Varying a nanobody against Lmo2766

The target is the Lmo2766 protein from Bacilli.

Target sequence: MFSYEVIRQFTETEHHLYRYIMDNRDKVMFMRVRELSEVTHVSPASIVRFTRKLGCEGFSEFKVKLKQEATREVKKKTADTVEVLEEFFERTMNRDYDHVLDAAAEIINEADLVVFFGIGTSGILAEYGSRFFSNMKKRTFYIKDPFYPNPGEQFKNKAVMIILSVSGETDQVLEQAQNMQQYGSRIISITNTSHNTLAGLSDVNIPYYVTQEMVDKTNITTQIPVLFLLEAMAKKNYNQEQEE

Starting nanobody, numbered sequentially rather than by an antibody scheme: EVQLVESGGGVVQPGGSLRLSCAASGFTDDFGVSYWYRQAAGIERELIAYINDLGITRYVDSVKGRFTISRDNSENTMYLQMNSLRAEDTGLYYCARKEPIYTESGYYTINIMHWGQGTLVTVSS

Every structure and effect here is computed, not measured, and rests on how a prediction model rates the interface.

If the binder's tyrosine 50 is mutated to glutamine, the complex is predicted to form less readily. This CDR2 tyrosine rests against target Gln178 and Leu201, and with glutamine the model cannot place the binder reliably. The broad ring probably covers the leucine better than a flexible amide can.

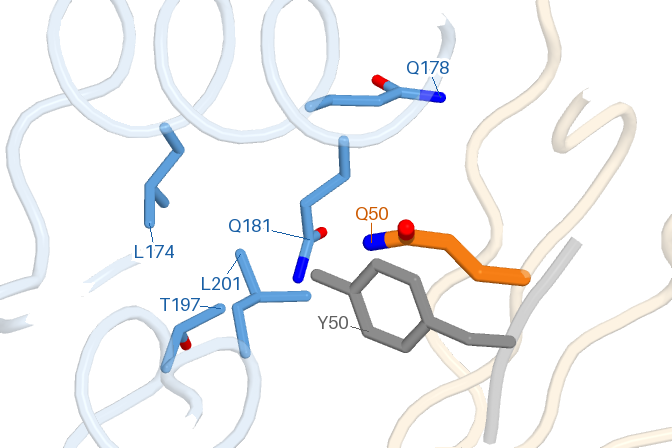
Tyrosine 50 (gray) to glutamine (orange), with target residues in blue, including Gln178 and Leu201. The close-ups each come from a single predicted structure, whose polar contacts are dashed; the text goes by what most predictions agree on, which may be fewer bonds.

Swapping glycine 106 to methionine is expected to leave an equally good binder. Neither residue keeps steady contact with the target from this CDR3 position, so the starting sequence remains the working design.

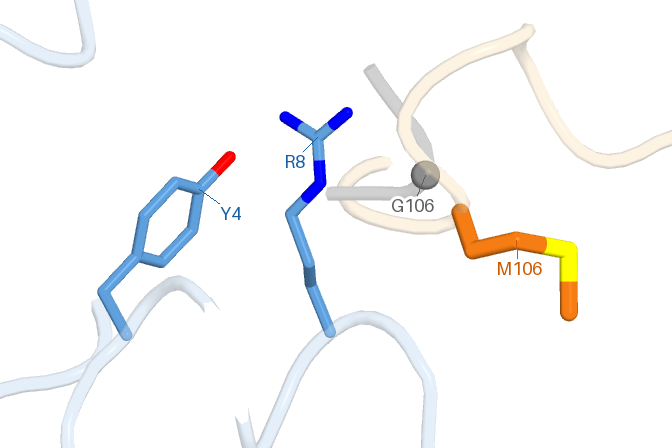
Glycine 106 to methionine, with target Tyr4 and Arg8.

With tyrosine 107 changed to aspartate, the variant is predicted to underperform the working design. The CDR3 ring lies against target Arg91 and Tyr209, a surface that a short carboxylate probably cannot cover. The variant's binding position is uncertain.

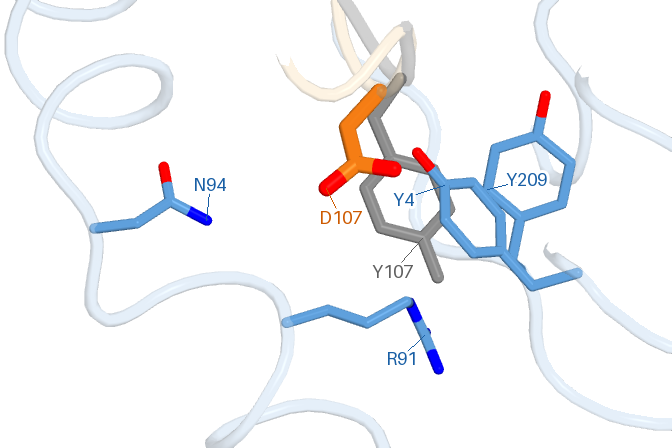
Tyrosine 107 to aspartate, overlaid on the earlier pose beside target Arg91 and Tyr209.

If the binder takes both tyrosine 35 to methionine and isoleucine 56 to leucine, the modelled complex forms less readily. Tyr35 in CDR1 meets target Leu201, while Ile56 in CDR2 only grazes target Glu169 and Thr197. No dependable pose emerges, and the two effects cannot be separated.

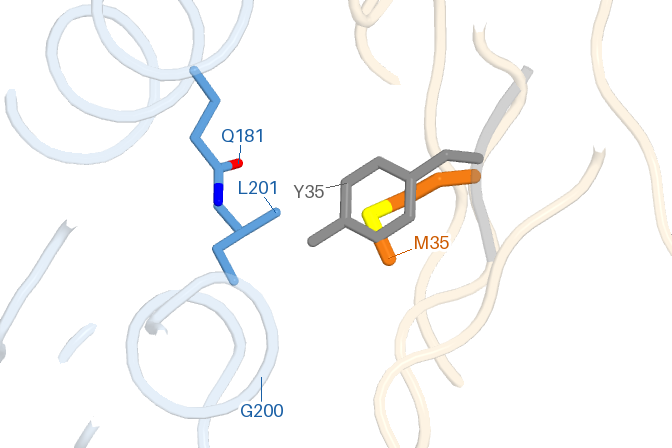
Tyrosine 35 to methionine, with target Gln181, Gly200 and Leu201.

Changing tyrosine 50 to serine gives a weaker predicted binder. Its placement is again unresolved. Serine keeps a hydroxyl but has little reach, which suggests that the ring is what counts against target Gln178 and Leu201.

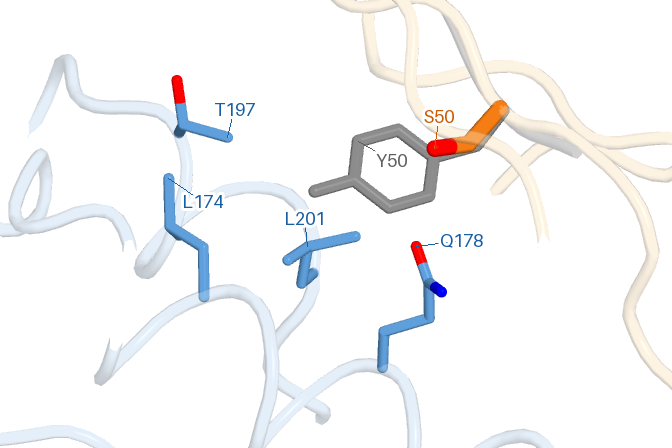
Tyrosine 50 to serine, overlaid on the earlier pose beside target Gln178 and Leu201.

With tyrosine 35 to isoleucine and lysine 98 to glutamine in place, the variant falls far below the working design in the prediction. Both original residues touch target Leu201, and Lys98 in CDR3 also hydrogen bonds to the target backbone at Leu201 and Ser202. The variant has no convincing pose, perhaps because one patch loses two supports.

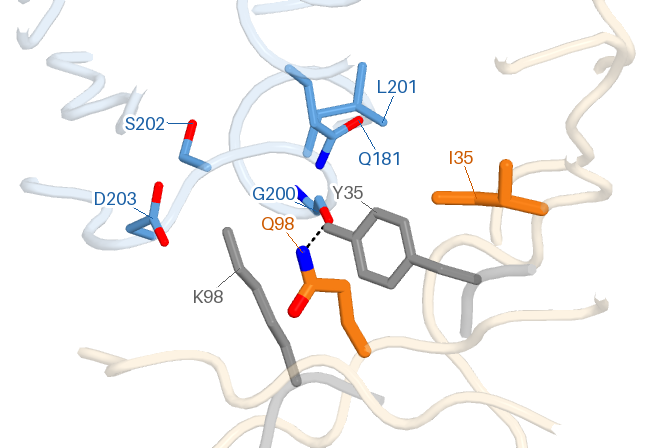
Tyrosine 35 to isoleucine and lysine 98 to glutamine, around target Leu201 and Ser202.

If tyrosine 108 becomes leucine, the complex is expected to form about as readily. In CDR3, leucine keeps the ring's contacts with target Asp96, Tyr97, Val100 and Pro207 but loses Ile206, and binder Tyr107 leaves target Arg91. A smaller hydrophobic side chain seems sufficient, though the mutation is not kept.

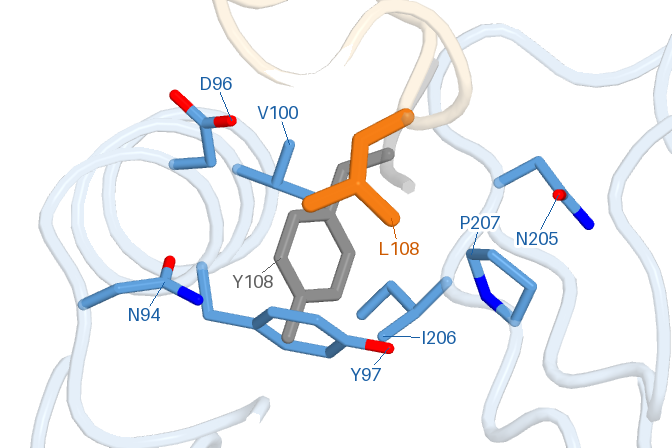
Tyrosine 108 to leucine, among target Tyr97, Val100, Ile206 and Pro207.

Swapping tyrosine 50 to alanine and tyrosine 59 to threonine leaves a far weaker predicted binder. Alanine removes the ring beside target Leu201. Binder Tyr59 hydrogen bonds to target Gln178 through its backbone, which threonine could also do, but the structure is too uncertain to tell.

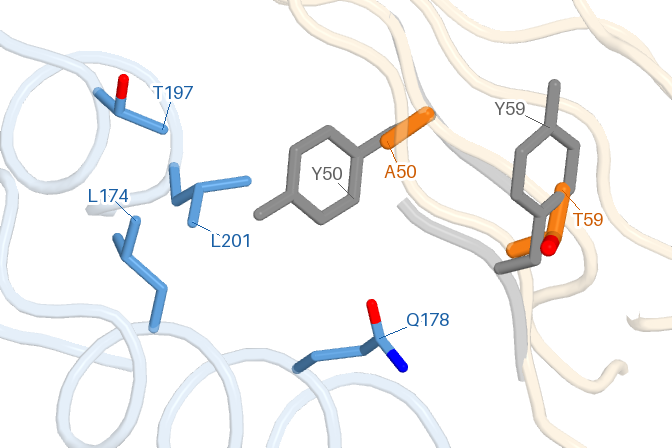
Tyrosine 50 to alanine and tyrosine 59 to threonine, overlaid on the earlier pose near target Gln178 and Leu201.

With asparagine 52 mutated to tyrosine, the variant is predicted to outperform the working design. The CDR2 asparagine hydrogen bonds to target Thr197. Tyrosine instead bonds to the backbone of target Asn196 and lies against both residues, while binder Tyr50 also gains contact with Thr197. Fuller coverage of this stretch plausibly explains the gain, and the variant becomes the working design.

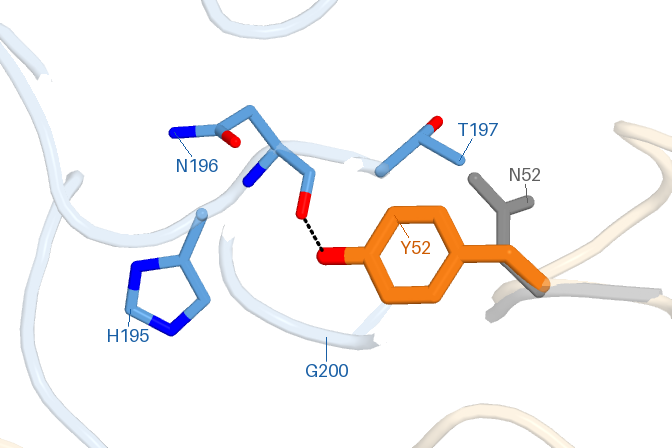
Asparagine 52 to tyrosine near target Asn196 and Thr197, with the old binder overlaid on the new pose.

If glutamate 104 is changed to glycine, the modelled complex forms about as readily. The mutation removes a negative charge near target Asp96, but also a backbone hydrogen bond to it, so the effects may cancel. Binder Thr103 shifts from target Asp96 to His99. The working design keeps glutamate.

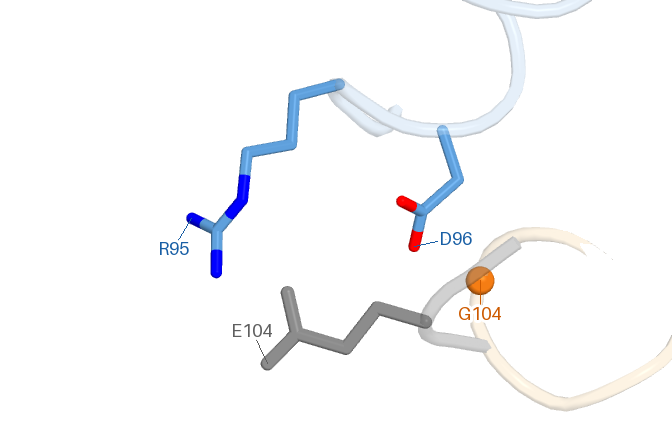
Glutamate 104 to glycine, with target Arg95 and Asp96.

Introducing tyrosine 102 to proline and serine 105 to aspartate gives a comparable predicted binder. Position 102 has no stable target contact either way. Binder Asp105 retains serine's packing and backbone bond to target Asp96, but trades the side-chain bond for a like charge, at no evident net cost. Neither mutation is kept.

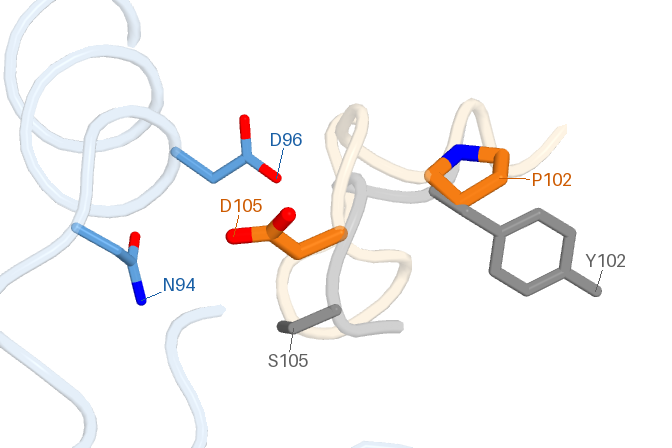
Tyrosine 102 to proline and serine 105 to aspartate, with target Asn94 and Asp96 and the old binder overlaid.

With tyrosine 50 to aspartate and tyrosine 108 to phenylalanine, the variant is computed to lag far behind the working design. It cannot be docked with confidence. Since position 108 tolerates leucine, the likelier cause is a charge replacing the ring against target Gln178, Thr197 and Leu201, although neither mutation is tested alone.

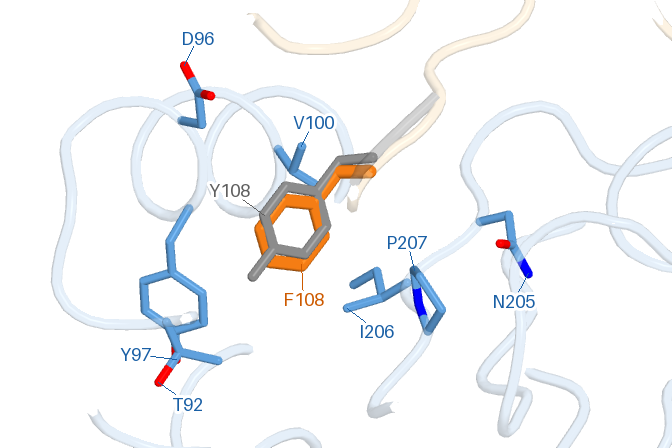
Tyrosine 108 to phenylalanine, among target Tyr97, Val100 and Pro207.

If tyrosine 102 becomes aspartate, the complex is expected to form about as readily. Neither residue holds the target steadily. Elsewhere, binder Lys98 gains a salt bridge to target Asp203, and binder Tyr108 and Ile110 add contacts while Tyr50 and Thr103 lose some. The working design stays unchanged.

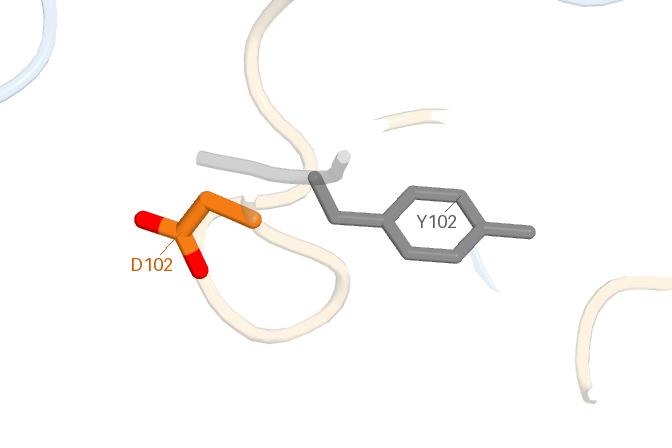
Tyrosine 102 to aspartate, with the old binder overlaid and no target residue close enough to draw.

Swapping isoleucine 56 to threonine makes a stronger predicted binder. Both side chains only brush target Glu169 and Thr197, so the contacts do not explain the gain, though a small polar residue may suit these polar neighbors. Thr56 joins the working design.

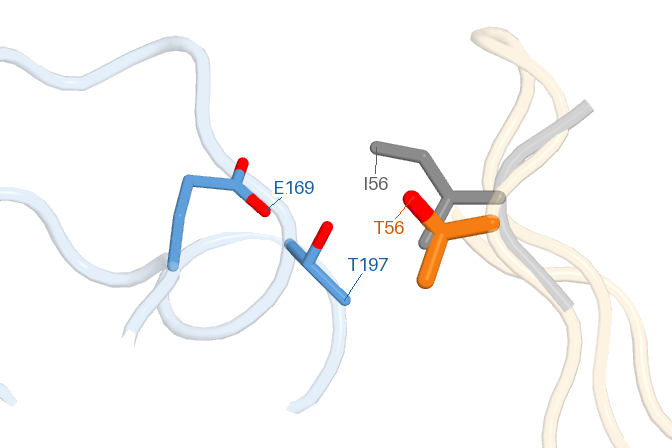
Isoleucine 56 to threonine, with target Glu169 and Thr197.

With aspartate 29 to serine and tyrosine 102 to asparagine in place, the variant is predicted to beat the working design. Position 29 in CDR1 has no lasting target contact before or after. Asn102 gives up a hydrogen bond that Tyr102 makes to target His195 in the current model, while binder Thr56 gains one to target Thr197. Neither mutation can be credited alone, and both are carried forward.

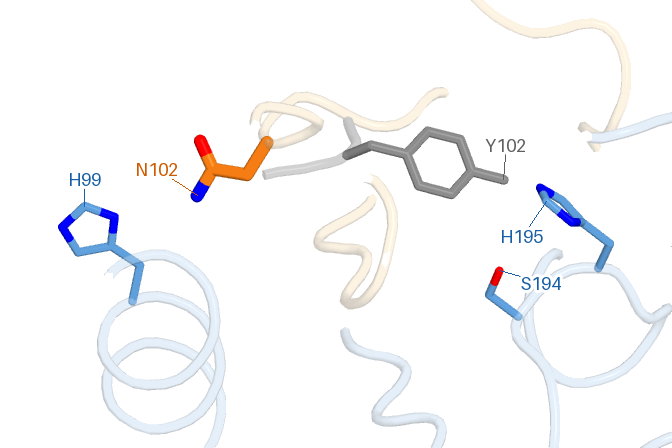
Tyrosine 102 to asparagine, with target His99, Ser194 and His195.

If this updated binder takes glutamate 104 to glycine, the modelled complex forms about as readily. The like charge beside target Asp96 disappears, but binder Tyr108 loses contact with target Tyr97, Ile206 and Pro207, possibly offsetting that relief. Glutamate stays.

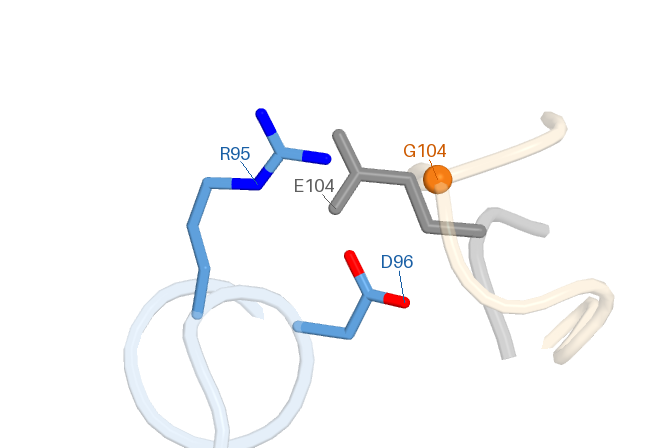
Glutamate 104 to glycine near target Arg95 and Asp96, with the old binder overlaid.

Changing phenylalanine 31 to arginine and threonine 109 to arginine is expected to leave an equally good binder. Arg31 keeps the packing against target His195 and adds a hydrogen bond. Arg109 preserves the backbone pairing with target Asn205 and reaches Ser194 and Ala199. The extra contacts bring no clear benefit, and the pair is not adopted.

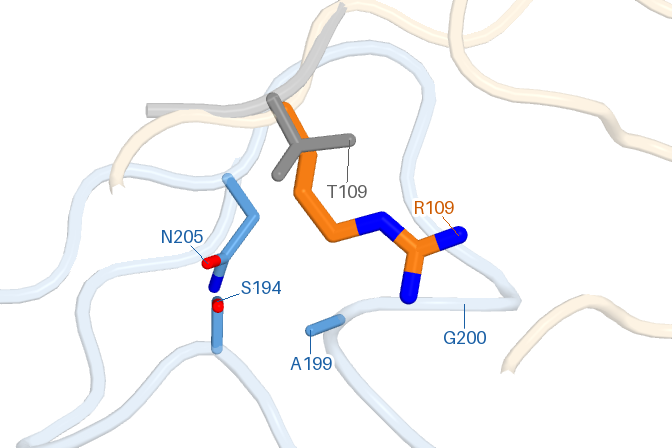
Threonine 109 to arginine, with target Ser194, Ala199 and Asn205.

The best design overall combines aspartate 29 to serine, asparagine 52 to tyrosine, isoleucine 56 to threonine and tyrosine 102 to asparagine. It ranks far above the start, with a confidently predicted interface.

Its sequence: EVQLVESGGGVVQPGGSLRLSCAASGFTSDFGVSYWYRQAAGIERELIAYIYDLGTTRYVDSVKGRFTISRDNSENTMYLQMNSLRAEDTGLYYCARKEPINTESGYYTINIMHWGQGTLVTVSS

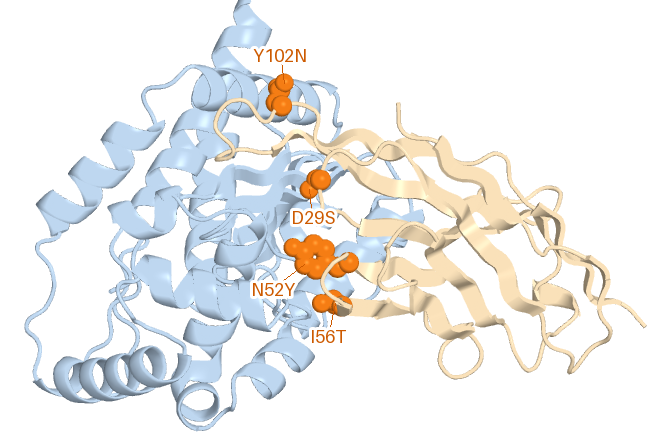
The whole complex, with the target pale blue, the binder pale orange and the mutated side chains as orange spheres.

The predictions favor a binder that covers the target from His195 to Leu201 with aromatic side chains. Binder Tyr35 and Tyr50 join Val33 around target Leu201, while binder Tyr52 covers target Asn196 and Thr197. Beside them, threonine is preferred to isoleucine at position 56. Charged partners also feature in the model: binder Lys98 pairs with target Asp203, and binder Arg58, which no variant tests, with target Asp171 and Glu175.

In CDR3, Thr109 and Asn111 pair backbone to backbone with target Asn205 and Asp203. The predictions favor a ring at binder position 107, against target Arg91 and Tyr209, and accept either tyrosine or leucine at 108. Positions 102 and 104 to 106 appear tolerant of the substitutions tried.

The changes to avoid are small or polar replacements for binder Tyr50, aspartate at 107, and the paired mutations that remove Tyr35, especially along with Lys98. Simply adding contacts, or removing a like charge near target Asp96, is not enough to improve predicted binding.